Fitting a minibinder to a thioesterase

How does a small protein grip a helical surface that mixes tiny alanines, bulkier nonpolar side chains and positively charged arginines? That is the problem this site on a thioesterase poses for a 92-residue minibinder. All structures here are computed, so every effect on binding is a prediction rather than a measurement.

Target sequence: MYVWARMARMMATARSRGPYLIGDESRLAFRCLPTDIDFNSHLNNARYMMLADLGRIDIFLRAGLIALARRNGWAPMIGGLQVAYVREIRLWRRFEVISSIETWEGTSVIGRHRFLLDSGETAALIMTTGGVYDRRNRRFLDIDEVVAALGRSAQPRPPTEAERMFMASHQGLRGLAKGPA

Starting binder: GIEVEYLEFSNGTRFARASGVKDNGDTIVAVVLVPPKSMGPTTYVFAFNGSLPDDDDELFEKLYDEDDNVDVEGEEPVKALAKKAIEEALAN

Backbone model:
């Protein structure tokens, strides 16, 4: 089951968290519930991606991208993700999902989600790549266009080595998916 | 009057939010979420005590499927549902 109740709570409280600017972190607090666990009573691996969705939506909402995308016929999309599971999150454990836009290059945005336990230890790290599709013109936008349309002047930093490796691995996987019949 | 915030996501998910204050001073927030029909017919209605922000307790949760004959066709019916939800939550 998707996380509709949690999504509703996140959206209901977004105004109190203020606007999101590049360089900020979205921070959402959770508690591992019986509906989140697998057979071993730990947070299900698929749940990490669902909770990361909430952090990403929190960013989009608070940055004004949801309203902007509706006006322009734009569709934010995830193209790929990579997860490192470092520690399990047990039933009833409190944790935070810390989400950020790290950088962008051309039409690609690099995002990150950190699952932080109440001990200060990281349970998991997710790196994402995605973009913004312009449905009216049938093309992916340069992210600089999206940033400018949001009324921002933020500049991307060069991708790190880890980010470049992730992007290359993602492109390789896309190539396999499209491969010769 | 109760103000209702409405948003529509690019995937067709629709959201409405309303809030009010109970006699005891608590802020109650009602949310309507309408996923795109491709994800199923369910409409979600939640009410939360906004004065208890980290509590996972929900004051009210109601799910409507296609058999419940709830009007969610368009922006105004979704906003009306949120207004109804907050009015009911405040009346308790």

Each step alters the parent, meaning the best design so far.

Q: Would Phe9Asn+Phe15Trp make the binder hold the target more firmly?

A: No, it is predicted to hold far less firmly. On the binder's first strand, Phe9 nestles against target Met7, Met11, Ile57 and Ile66, while Phe15, on the second, touches Met11. The variant has no reliable pose. Polar asparagine probably suits that greasy patch poorly, though tryptophan's bulk may also matter.

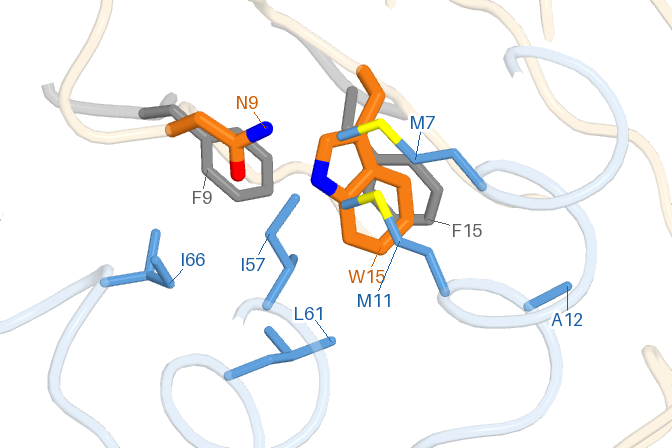
Phe9Asn+Phe15Trp is overlaid on the parent's pose, with old side chains gray, new ones orange, and target residues including Met7, Met11, Ile57 and Ile66 blue. These views use one predicted model apiece and draw its polar contacts as dashes; only those that persist from model to model count as bonds in the text.

Q: How does Phe15Val+Leu33Ala fare against the parent?

A: It fares far worse in the prediction, with no convincing placement. Both side chains shrink, plausibly loosening the packing of Phe15 on target Met11 and of third-strand Leu33 on target Ala8. This step cannot separate the two.

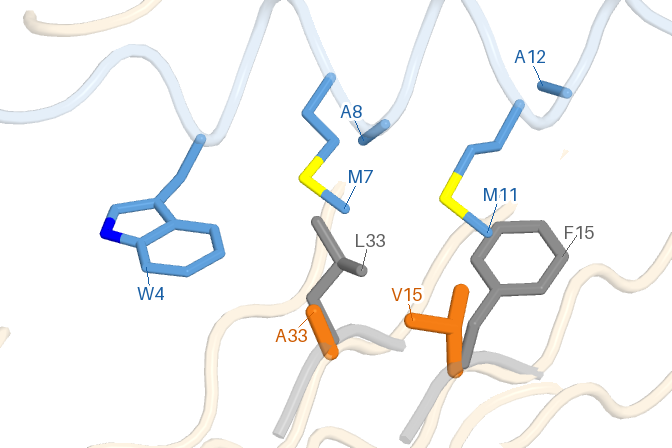
Phe15Val+Leu33Ala is overlaid on the parent's pose beside target Trp4, Met7, Ala8, Met11 and Ala12.

Q: Can I order Phe9Trp+Asp57Val without losing binding?

A: No, predicted binding drops, and the pose becomes uncertain. Tryptophan may be too large for the patch Phe9 occupies. Valine, meanwhile, removes a negative charge from a binder loop where Asp57 makes a backbone hydrogen bond with target Arg9.

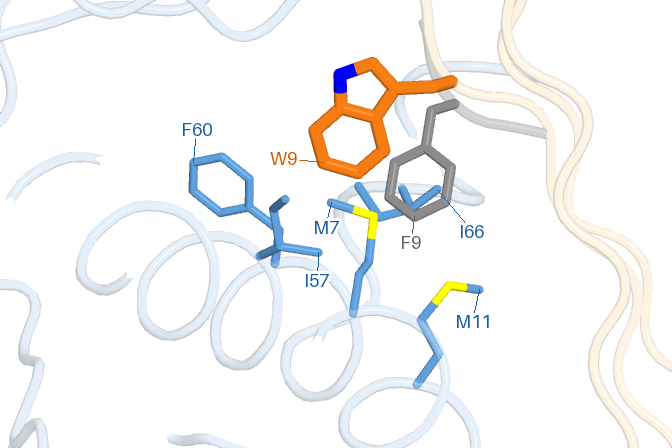
Phe9Trp appears among target Met7, Met11, Ile57, Phe60 and Ile66.

Q: Would Glu8Gln tighten the hold?

A: No, the modelled hold is about as firm as before, so the parent stays. This first-strand residue loses its salt bridge to target Arg70 but still rests against it, and binder Phe48 gains contact with target Ala12. The charge seems dispensable here.

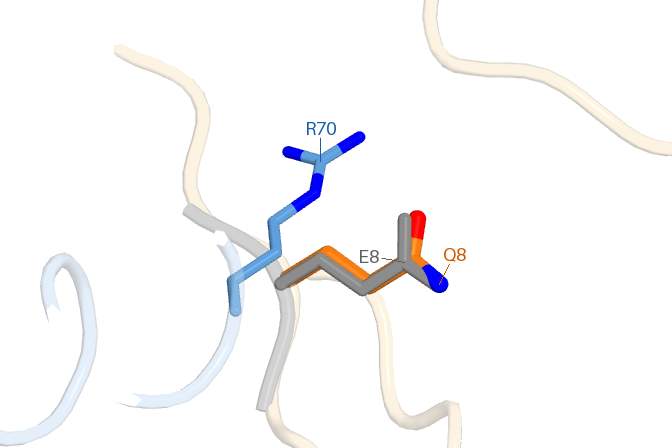
Glu8Gln sits beside target Arg70.

Q: How does Leu33Val+Pro35Met compare with the parent?

A: It is predicted to fare far worse, without a dependable pose. Valine shortens the side chain facing target Ala8, and methionine replaces a rigid loop proline lying against target Trp4. Lost reach, a looser loop or both could be responsible.

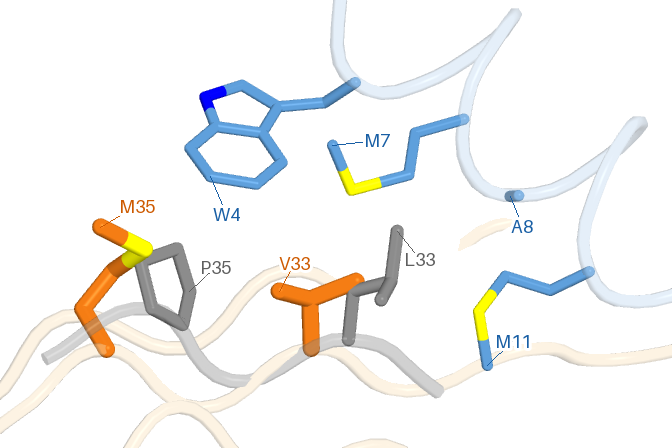
Leu33Val+Pro35Met is shown with target Trp4, Met7, Ala8 and Met11.

Q: Can I make Phe15Ala+Asp55Glu without sacrificing binding?

A: Yes, binding is expected to improve, and this becomes the parent. Ala15 still touches target Met11. In a binder loop, the longer Glu55 trades a backbone hydrogen bond with target Arg9 for a salt bridge with target Arg6.

Elsewhere, binder Glu3 now pairs with target Arg15, while binder Leu7 and Val31 reach target Leu61 and Met11, respectively. Removing the ring may let the sheet settle closer, but neither change can take sole credit.

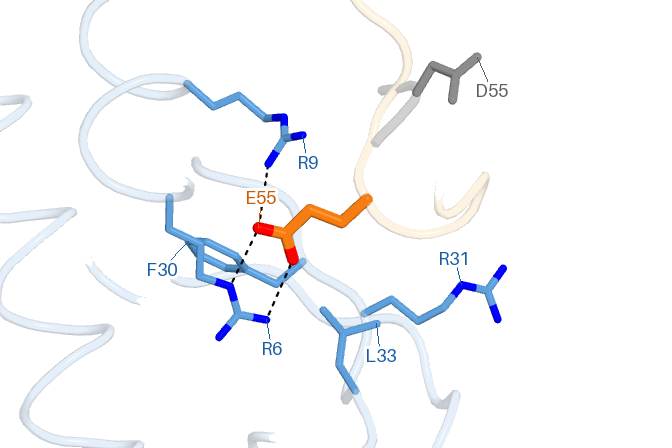
Asp55Glu is shown near target Arg6, Arg9 and Arg31, with the old binder laid onto the new pose.

Q: Would Met39Val give a firmer grip?

A: No, the predicted grip is far weaker, and no clear pose emerges. In the parent, loop residue Met39 leans on target Trp4. Short, branched valine probably cannot follow that ring as flexible methionine does.

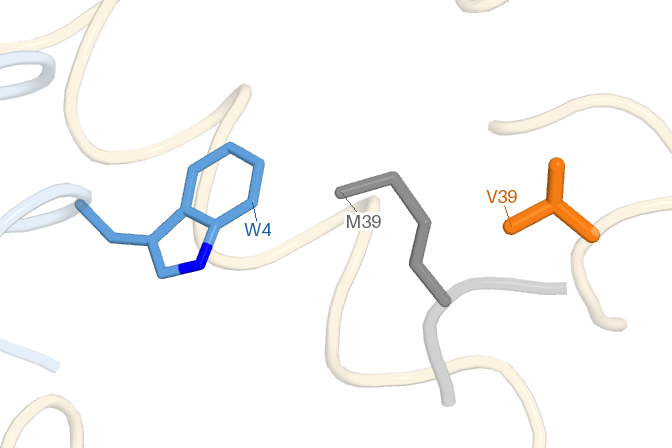
Met39Val is overlaid on the parent's pose beside target Trp4.

Q: How does Leu33Ala+Glu88Tyr fare?

A: Far worse, according to the model, which cannot place it reliably. In this parent, Leu33 touches target Trp4, Met7, Ala8 and Met11, whereas Glu88, on the binder's helix, makes no lasting contact. Suspicion therefore falls on the lost leucine.

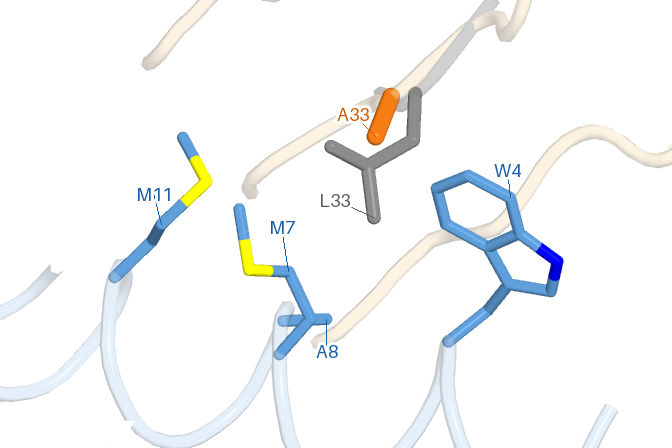
Leu33Ala is overlaid on the parent's pose among target Trp4, Met7, Ala8 and Met11.

Q: Can I order Ser10Glu+Leu33Ala and keep binding?

A: No, predicted binding falls sharply, leaving no trustworthy pose. Besides trimming Leu33, this step puts a larger, charged residue in place of loop Ser10, which touches target Ala75 and makes a backbone hydrogen bond with target Arg135. Either change could hurt.

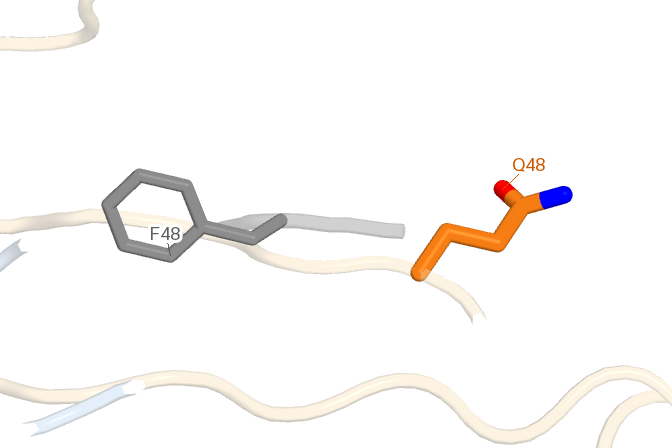
Leu33Ala appears with target Trp4, Met7, Ala8 and Met11.

Q: Would Leu33Ala alone hold the target more firmly?

A: No, far less firmly in the prediction, again without a settled pose. This change is thus sufficient for a large loss. Alanine's methyl group presumably leaves a hollow where leucine spans target Trp4, Met7, Ala8 and Met11.

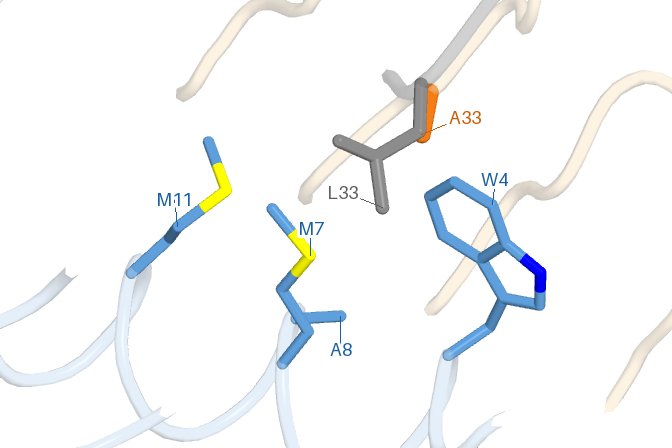
Leu33Ala faces target Trp4, Met7, Ala8 and Met11.

Q: How does Phe48Gln, made on the same parent, compare?

A: It is predicted to fare far worse. On the fourth strand, Phe48 covers target Ala8, Arg9 and Ala12, but glutamine finds no stable partner. The binder shifts, its Tyr44 leaving target Trp4 and its Phe46 leaving target Ala5 and Ala8. The ring appears to anchor this strand.

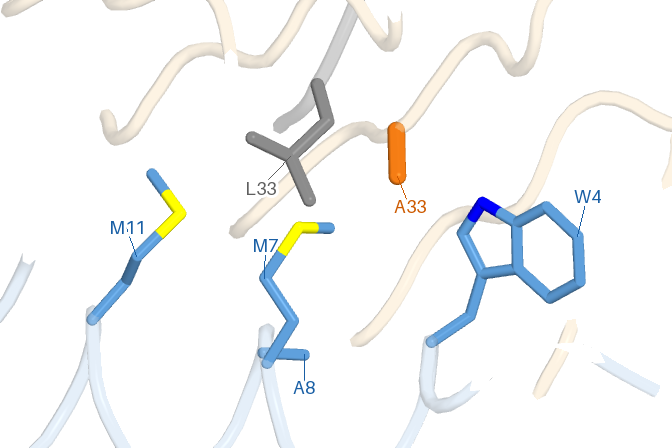
The Leu33Ala change is shown with target Trp4, Met7, Ala8 and Met11.

Q: Can I introduce Val31Trp without losing binding?

A: No, computed binding drops steeply, and the placement is uncertain. Third-strand Val31 fits against target Ala8, Met11 and Ala12. Such a close approach to the helix probably leaves no room for tryptophan.

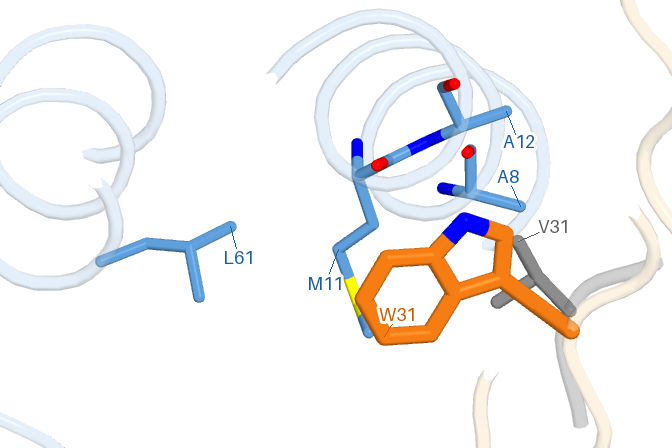
Val31Trp is overlaid on the parent's pose near target Ala8, Met11, Ala12 and Leu61.

Q: Would Ala15Met+Phe48Gln strengthen the hold?

A: No, the modelled hold is weaker. Met15 keeps contact with target Met11, but Gln48 has no steady partner and the pose shifts. Binder Leu7, Tyr44 and Phe46 lose target Leu61, Trp4 and Ala5, respectively, while binder Arg17, Met39 and Thr43 make new contacts with target Arg15, Trp4 and Ala5. The loss is milder than with Phe48Gln alone, so methionine may partly compensate.

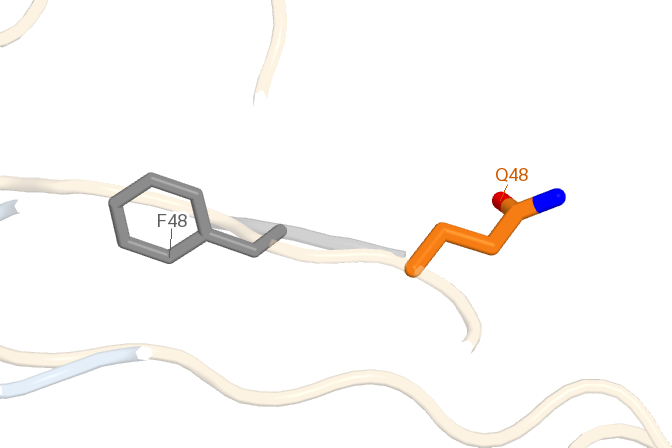
Phe48Gln is shown with the old binder laid onto the new pose.

Q: How does Leu7Phe fare against the parent?

A: It fares better in the prediction and is carried forward. First-strand Phe7 keeps leucine's contacts with target Leu61 and Ile66 and adds Met11, suggesting that the ring fills this nonpolar patch more completely. Binder Ser10 also gains a hydrogen bond to the backbone of target Pro76, and binder Arg17 settles against target Arg15.

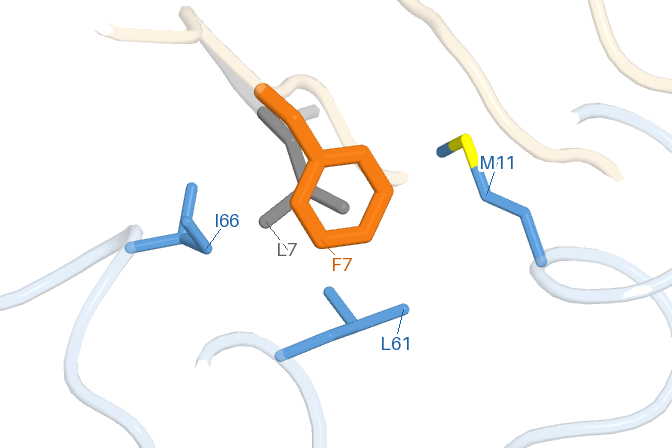
Leu7Phe sits among target Met11, Leu61 and Ile66.

Q: Can I order Phe46Leu+Gly50Ile without giving up binding?

A: Yes, predicted binding improves greatly, and both changes are kept. Fourth-strand Leu46 retains target Ala5 and Ala8 but loses Trp4. In a loop where glycine made no steady contact, Ile50 lies against target Ala12 and Thr13. Binder Glu55 loses its bridge to target Arg6. The added packing may outweigh these losses, though neither change is tested alone.

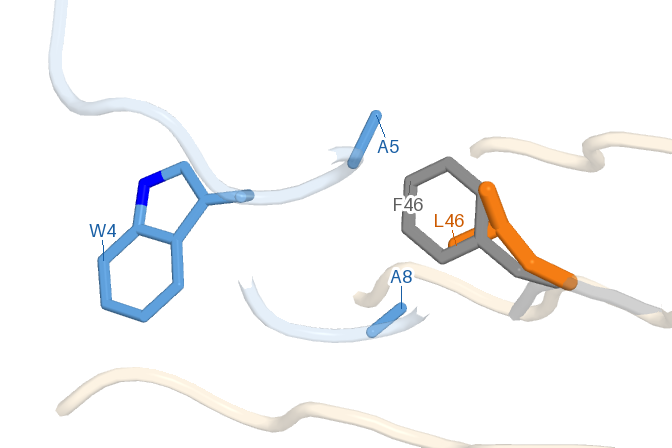
Phe46Leu appears with target Trp4, Ala5 and Ala8.

The best design carries Leu7Phe+Phe15Ala+Phe46Leu+Gly50Ile+Asp55Glu. It is predicted to bind far better than the start, with a confidently modelled interface.

Final binder: GIEVEYFEFSNGTRAARASGVKDNGDTIVAVVLVPPKSMGPTTYVLAFNISLPDEDDELFEKLYDEDDNVDVEGEEPVKALAKKAIEEALAN

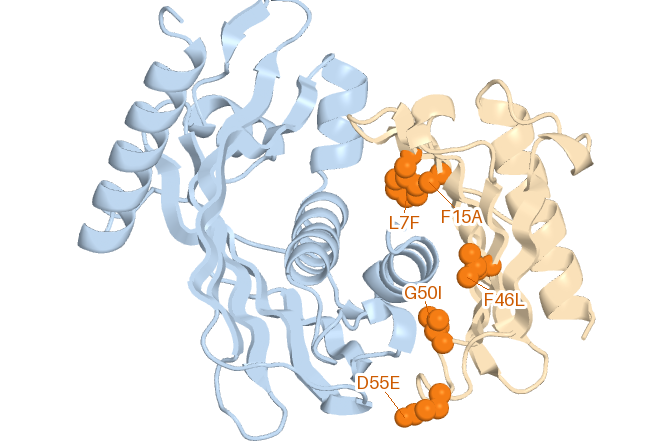
The final complex shows the target in pale blue and the binder in pale orange, with side chains that differ from the start as orange spheres.

The predictions favor a nonpolar binder face with carefully matched sizes. Phe7 and Phe9 fill the patch around target Met11, Leu61 and Ile66. Compact Val31, longer Leu33 and aromatic Phe48 cover the helix around target Ala8, while flexible Met39 meets target Trp4. Small Ala15 with acidic Glu55, and aliphatic Leu46 with Ile50, are supported as pairs. Around this core, binder acids meet target Arg9, Arg15, Arg70 and Arg94, although the charge on binder Glu8 appears optional.

On the binder, the predictions argue against shortening Leu33 or Met39, crowding position 31 with a large ring, or making position 48 polar. Less certainly, they also disfavor asparagine or tryptophan in place of Phe9.